# Designing a minibinder against papillomavirus protein E6

The target was protein E6 from papillomaviruses of non-primate mammals.

Target sequence: MDNPKTVHDLLALFELALDDLQLCCVYCMCALTRRELILFDYRTLFLVWRKGIPYAVCDPCLRGAAKIQLWRYFERSVSVSTFEFETGTPLGDADVRCAGCCKYLGEEEKLLMVEENRRVHQIGDKWRGVCIRCRQGFRR

Starting binder sequence: NALEDVEEQIEIVIDYLSDLIEDFNEAVSAAGGGGLSEEEIEEYAEAFKHLSRKLMELIREKEALLAQ

Folding the sequences together gives this model.
């Protein structure tokens, strides 16, 4: 009964191939390219359902929204040690998304954060790290 | 130590305020003849208010630590 959350759930539910699917960006209303649909699903981003119609987010709008979310809700940046102490969860076991592109961080990215002494950022009620591709945009 | 942590957070917030202002100025320039929507302007304004409030809180915290 509930609407599918992800692109792959939508495809599975309606027995569609990716090439059969056309989604628009919820912000700019432009159609997502095939590459953008693959990235949206790879990042485990969630569809936005409006009046029974599913929308996604194109890459430029995702980047813009992520910057606004960061600036609007930033609380603090802490060491991995402080994050682990306060949450009671080792970084390797934590479900943490990237502050730049919103994808879940993989094991390698979490290990690189520890190796490089990167910080974990508190943005509202969520904790975010930095993935390998986005790290150049974050000084910490 | 607590003072070093607060000073680092102050630097982070100042950098974010600078980034926000630069992004806003570029967005206004790129909009051409249309300008930014009211909703877009409000989002920048709310972000600026939040970071400014955060900065003032951190400055007060730094002053309290120095008074110890």
């Amino acid at each position: 009964m509930d609407n599918p959350k992800t692109v792959h759930d939508l495809l599975a539910l309606f027995e569609l191939a990716l090439d059969d699917l056309q989604l628009c960006c919820v912000y700019c209303m432009c159609a997502l390219t095939r590459r953008e649909l693959i990235l949206f699903d790879y990042r485990t981003l969630f569809l936005v359902w409006r009046k029974g119609i599913p929308y996604a987010v194109c890459d430029p709008c995702l980047r813009g929204a992520a910057k606004i979310q960061l600036w609007r809700y930033f609380e603090r940046s802490v060491s991995v040690s402080t994050f682990e102490f306060e949450t009671g969860t080792p970084l390797g076991d934590a479900d943490v998304r990237c502050a730049g592109c919103c994808k879940y961080l993989g094991e390698e990215e979490k290990l690189l954060m520890v190796e490089e002494n990167r910080r974990v950022h508190q943005i509202g009620d969520k904790w975010r790290g930095v993935c390998i591709r986005c790290r150049q945009g974050f000084r910490r | 130590n607590a003072l070093e942590d607060v000073e680092e957070q102050i630097e982070i917030v100042i950098d974010y305020l600078s980034d926000l202002i630069e992004d806003f100025n570029e967005a206004v320039s790129a909009a051409g003849g249309g300008g930014l929507s009211e909703e877009e302007i409000e989002e920048y304004a709310e972000a600026f208010k939040h970071l400014s409030r955060k900065l003032m809180e951190l400055i007060r915290e730094k002053e309290a630590l120095l008074a110890q």

All structures and binding effects here are model predictions, and experiments might show otherwise.

## Helix 2 and the charged rim

The first mutant was H50D+L51R, on the binder's second helix. H50 had rested against the target's R72 and Y73 and hydrogen-bonded to the backbone of R72 and F74, while L51 had packed on W71 and F74. Predicted binding was greatly reduced, and no reliable pose emerged. Forcing a charge against two aromatic rings was probably costly, as was losing the histidine.

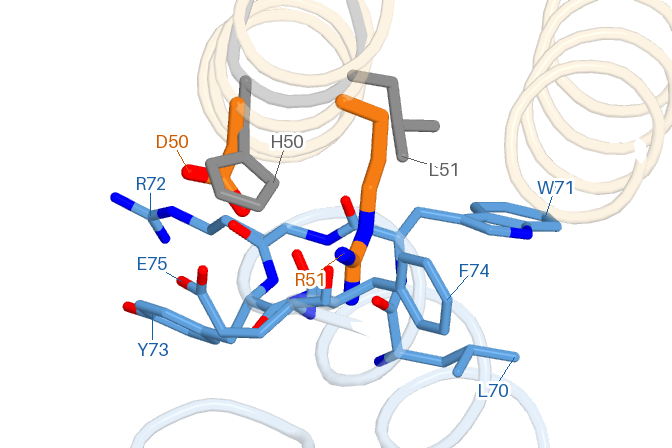
H50D+L51R overlaid on the parent pose near target W71, R72 and F74, with old side chains gray, new ones orange and target residues blue. Dashes in these pictures mark polar contacts in a single prediction; the text follows the consensus of the predictions, so the two can differ.

Next came E8F+E43K+Y44R+A47D. E8 had formed salt bridges with the target's R119 and R140, E43 and Y44 had touched I68, and A47 had sat against W71 and R72. This mutant was far inferior by the score and could not be placed with confidence. It removed an acid from between two arginines and put new charges beside nonpolar groups, either of which could have hurt.

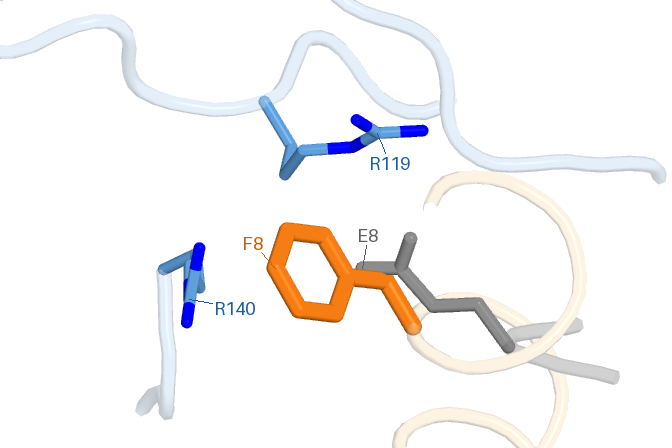
E8F beside target R119 and R140.

D23N+E43D+A47R+K54E altered the same two contacts at 43 and 47, along with D23, which had paired with the target's K67 and touched W71, and K54, which had paired with E75. Predicted binding fell sharply, leaving the pose uncertain. Turning the lysine into an acid opposite E75 was one plausible cause.

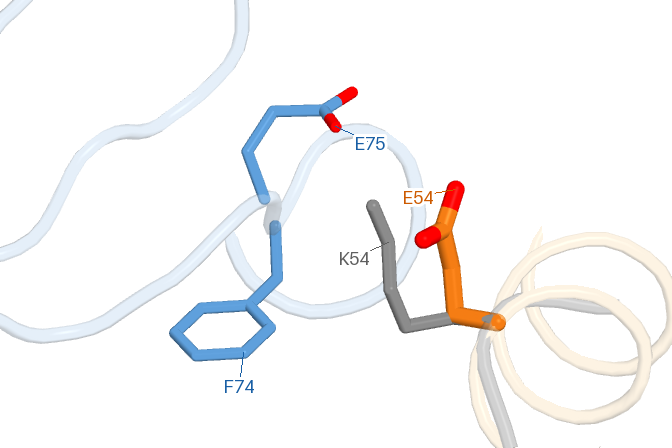
K54E overlaid on the parent pose near target F74 and E75.

D23K+A47Q again replaced the partner of target K67 and the alanine against W71 and R72. The result was much worse by the score, with no dependable complex. Lysine may have repelled K67, and glutamine may have been too polar beside the tryptophan.

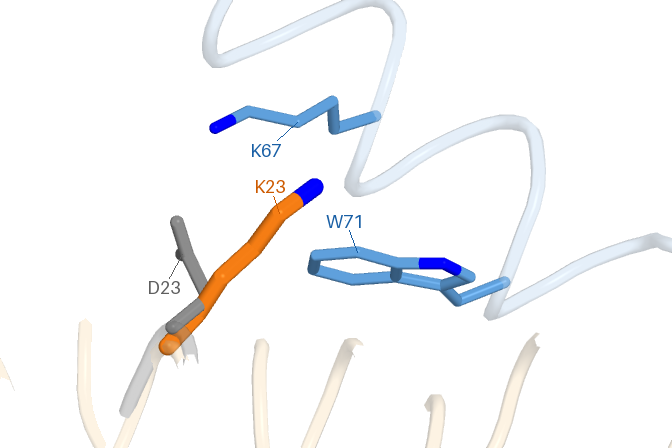
D23K overlaid on the parent pose near target K67 and W71.

In E8R+Y44F, the edits fell on the acid bridging target R119 and R140 and the tyrosine touching I68. Predicted binding was reduced. R8 lay against the like-charged R119, while F44 only grazed W71. Trading attraction for repulsion seemed the likelier cause.

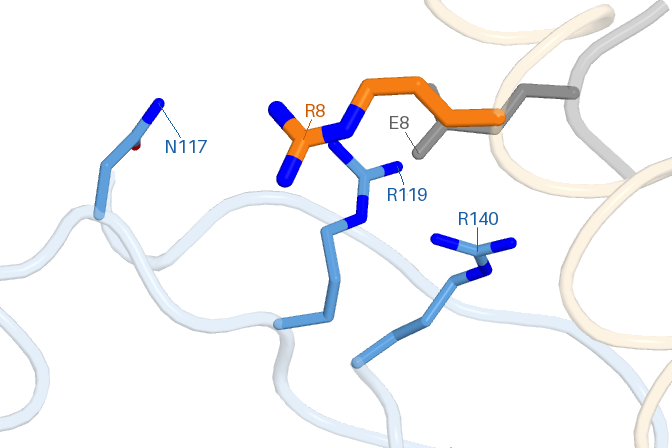
E8R near target N117, R119 and R140.

D15Y+K54Y replaced two charged residues: D15 had paired with the target's R139 and R140, and K54 with E75. Predicted binding dropped steeply, and no trustworthy pose was found. Presumably the tyrosines could not make up for the lost ion pairs.

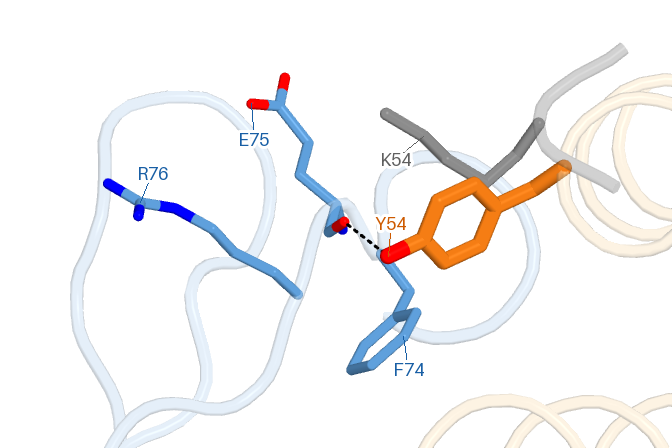
K54Y near target F74, E75 and R76.

## Helix 1 and the surface around target F74

I12V+Y16F trimmed two neighbors on the first helix. I12 had packed on the target's F74 and R140, and Y16 on L70, W71 and F74. Predicted binding was improved, and this mutant became the parent sequence. Both residues kept their partners, with V12 adding S77 and H121, and F16 adding H121 and F138. Elsewhere, binder E43 gained a salt bridge to R72 and E8 lost its bridge to R119. Shedding a methyl and a hydroxyl probably let the helix seat more closely, though neither edit was tested alone.

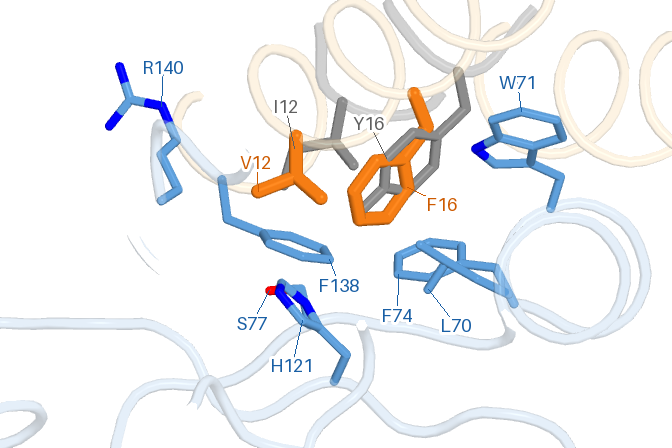
Y16F and I12V among target L70, W71, F74, S77, H121, F138 and R140.

Q9M+E11Y+D15F+L20M followed. Q9 had hydrogen-bonded to the backbone of target S77, E11 had touched R140, D15 had paired with R139, and L20 had packed on W71. The mutant proved far inferior by the score. M9 lay on F74, R76 and S77, Y11 moved to R139, F15 merely brushed G137, and M20 stayed on W71. Binder V12 lost three partners, suggesting that the helix had shifted as its polar anchors were removed.

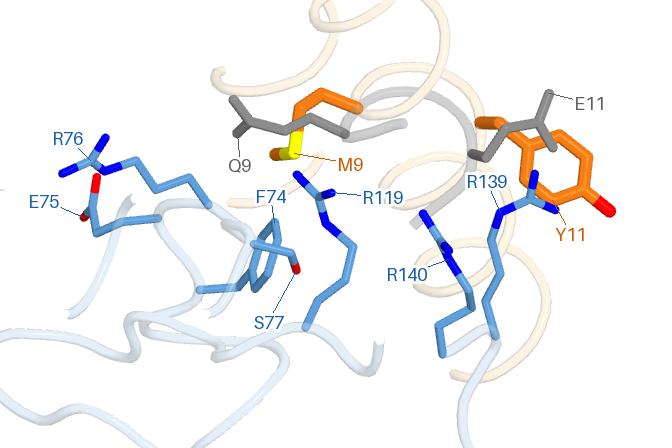
Q9M and E11Y near target F74, S77, R139 and R140.

E8Y+D15L+F16Y+E43F restored the tyrosine at 16, where phenylalanine had reached five target residues, and removed the acids paired with target R140, R139 and R72. Predicted binding was heavily reduced. Y8 and F43 made broad contacts, but L15 had no lasting partner and Y16 kept only L70 and F74. As in the starting design, tyrosine missed H121 and F138, so its hydroxyl may have hindered close seating.

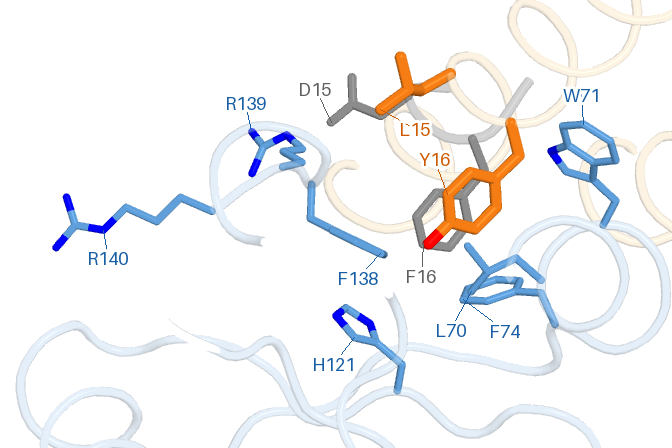
F16Y and D15L near target L70, F74, H121, F138 and R139.

E11Q+V12W+V13F+F16L reshaped the center of the helix, where E11 had touched target R140, V13 had touched F74, and V12 and F16 had shared F74 and H121. By the score, it fell far below the parent sequence. Q11 and W12 met R139 instead of R140, F13 added E75, and L16 lost H121 and F138. Binder L51 and K54 also came off F74, as though the new rings had wedged the second helix away.

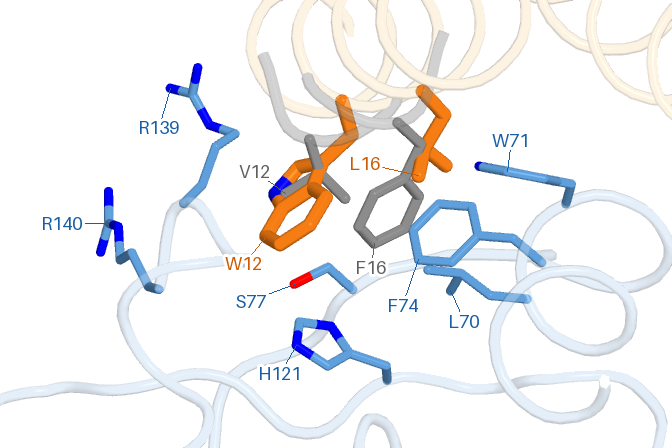
V12W and F16L near target L70, W71, F74, H121 and R139.

## Both helices around target W71

In V13I+D19L+D23E+A47Y, V13 had touched the target's F74 and the other three had bordered W71, with D23 also pairing with K67 and A47 touching R72. A large loss in predicted binding followed. I13 and E23 kept their contacts, L19 scarcely reached W71, and Y47 added I68. Binder F16 lost W71 and Q9 lost its hydrogen bond to S77. The rigid tyrosine may have displaced the binder, but the contacts did not settle this.

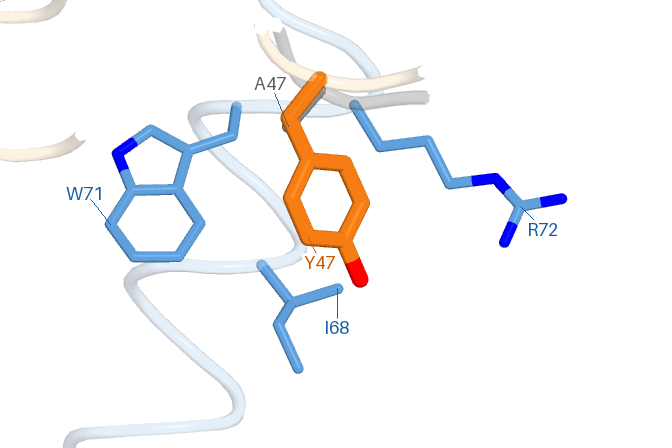
A47Y against target I68, W71 and R72.

D19Y+E43R changed an acid resting on target W71 and another that had touched I68 and paired with R72. This mutant was markedly inferior by the score. Y19 reached W71 and G137, while R43 kept only I68. Binder Q9 left S77 and V12 left H121, so added bulk or charge reversal near R72 may have unsettled the fit.

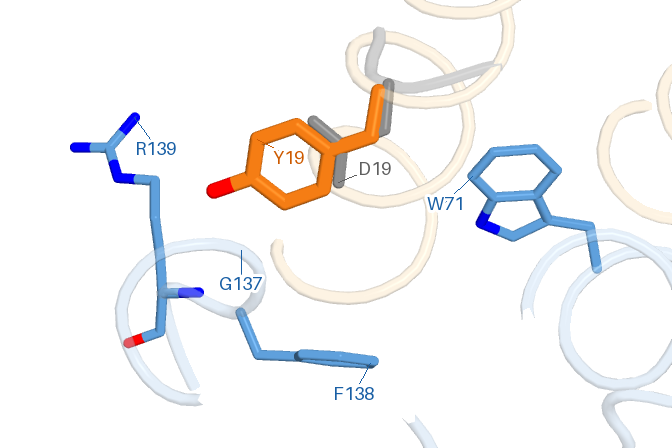
D19Y near target W71, G137, F138 and R139.

E8M+D19N+E46T+L51M came next. E8 had paired with target R140, D19 had touched W71, E46 had skimmed R72, and L51 had packed on W71 and F74. Predicted binding was essentially unchanged, and the parent sequence was retained. M8 lay along R119 and R140, N19 and T46 made only faint contacts, and M51 kept both aromatic partners. Methionine apparently served for leucine, and packing at position 8 may have offset the lost charge.

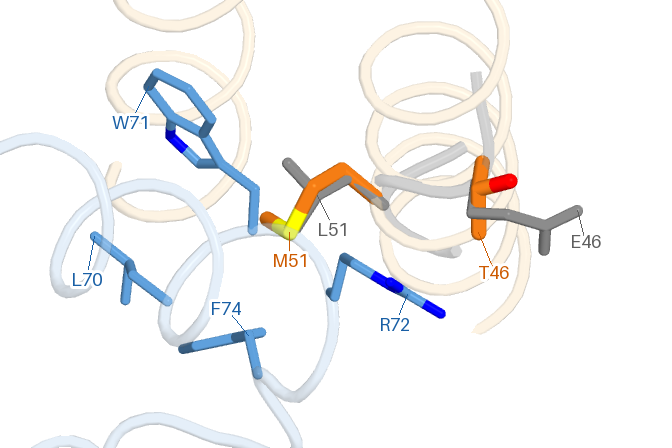
L51M and E46T near target L70, W71, R72 and F74.

In S18G+I41L+A47M+K49A, only A47 had been in sustained contact with the target, at W71 and R72. The mutant was superior by the score and became the new parent sequence. M47 kept both partners and added I68, while the other three stayed off the interface. The gain came although binder D15 and D23 lost their salt bridges and F16 lost W71. A flexible, nonpolar methionine may have fitted where polar or rigid residues had not, but the other edits could also have contributed.

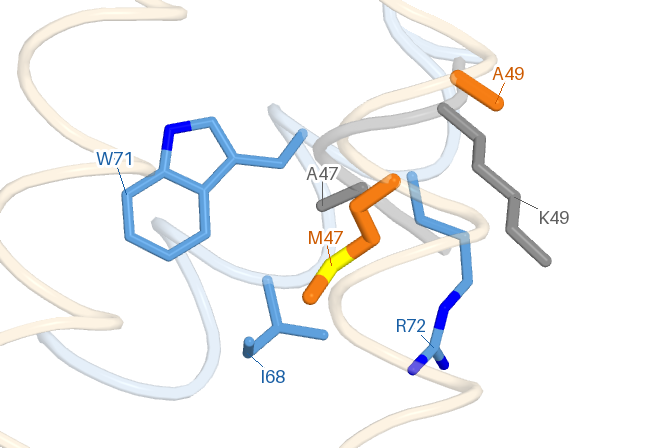
A47M and K49A, shown with target I68, W71 and R72.

D5N+D15Y+F16L+L51R spanned both helices. D5 had paired with target R119, D15 had lightly touched R139 and R140, F16 had packed on L70, F74, H121 and F138, and L51 on W71 and F74. Predicted binding was far weaker, with no credible pose. Three of these edits had appeared in earlier poor mutants, and shrinking F16 while charging position 51 probably disrupted the nonpolar center.

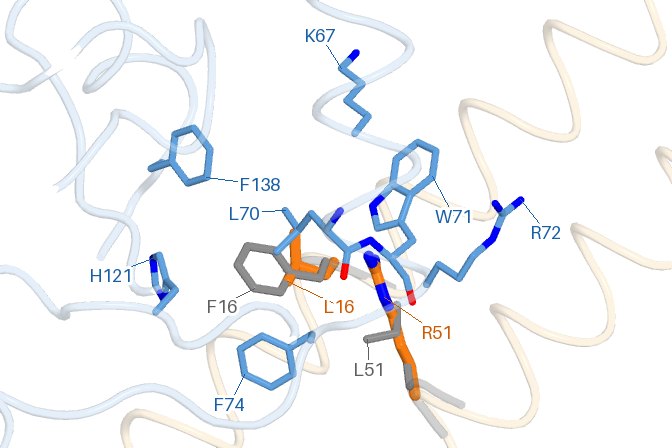
F16L and L51R overlaid on the parent pose near target L70, W71, F74, H121 and F138.

D5Y+E8M+V12I+L20I replaced the acids paired with target R119 and R140, the valine touching F74, S77, H121 and R140, and the leucine on W71. It came out far inferior by the score. Y5 only brushed R76, S77 and V78, while M8 and I20 stayed on R140 and W71. I12 kept just F74 and R140, and binder F16 lost H121 and F138. This echoed the starting design, suggesting that isoleucine held the helix slightly out.

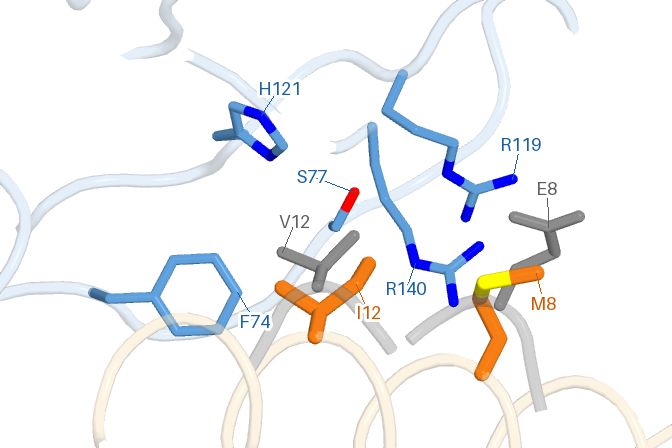
V12I and E8M near target F74, S77, R119, H121 and R140.

## The assembled interface

The best design carried I12V+Y16F and S18G+I41L+A47M+K49A. Its predicted binding was greatly improved over the start, and its interface was modelled with confidence.

Final binder sequence: NALEDVEEQIEVVIDFLGDLIEDFNEAVSAAGGGGLSEEELEEYAEMFAHLSRKLMELIREKEALLAQ

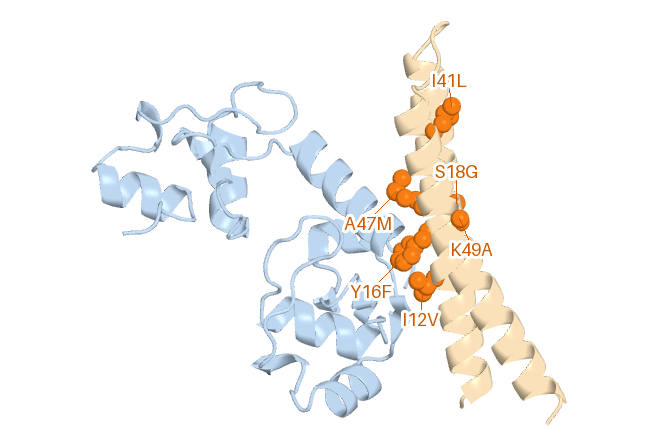
The final complex, with the target pale blue, the binder pale orange and side chains that differ from the start as orange spheres.

The predictions favored a closely fitted nonpolar center on the target's W71 and F74. On the binder's first helix, that meant a small valine at 12 and phenylalanine at 16, reaching target H121 and F138, supported by V13 and L20. On the second, it meant methionine at 47, against target I68, W71 and R72, and leucine or methionine at 51.

Around that center, the favored designs kept binder D5 and E8 facing target R119 and R140, Q9 against S77, H50 bonded to the F74 backbone, and K54 paired with E75. Since edits were always combined, these assignments remained inferences. The predictions argued against larger residues at 12, tyrosine or leucine at 16, charges at 47 or 51, like charges facing each other at the rim, and bulky replacements for D15.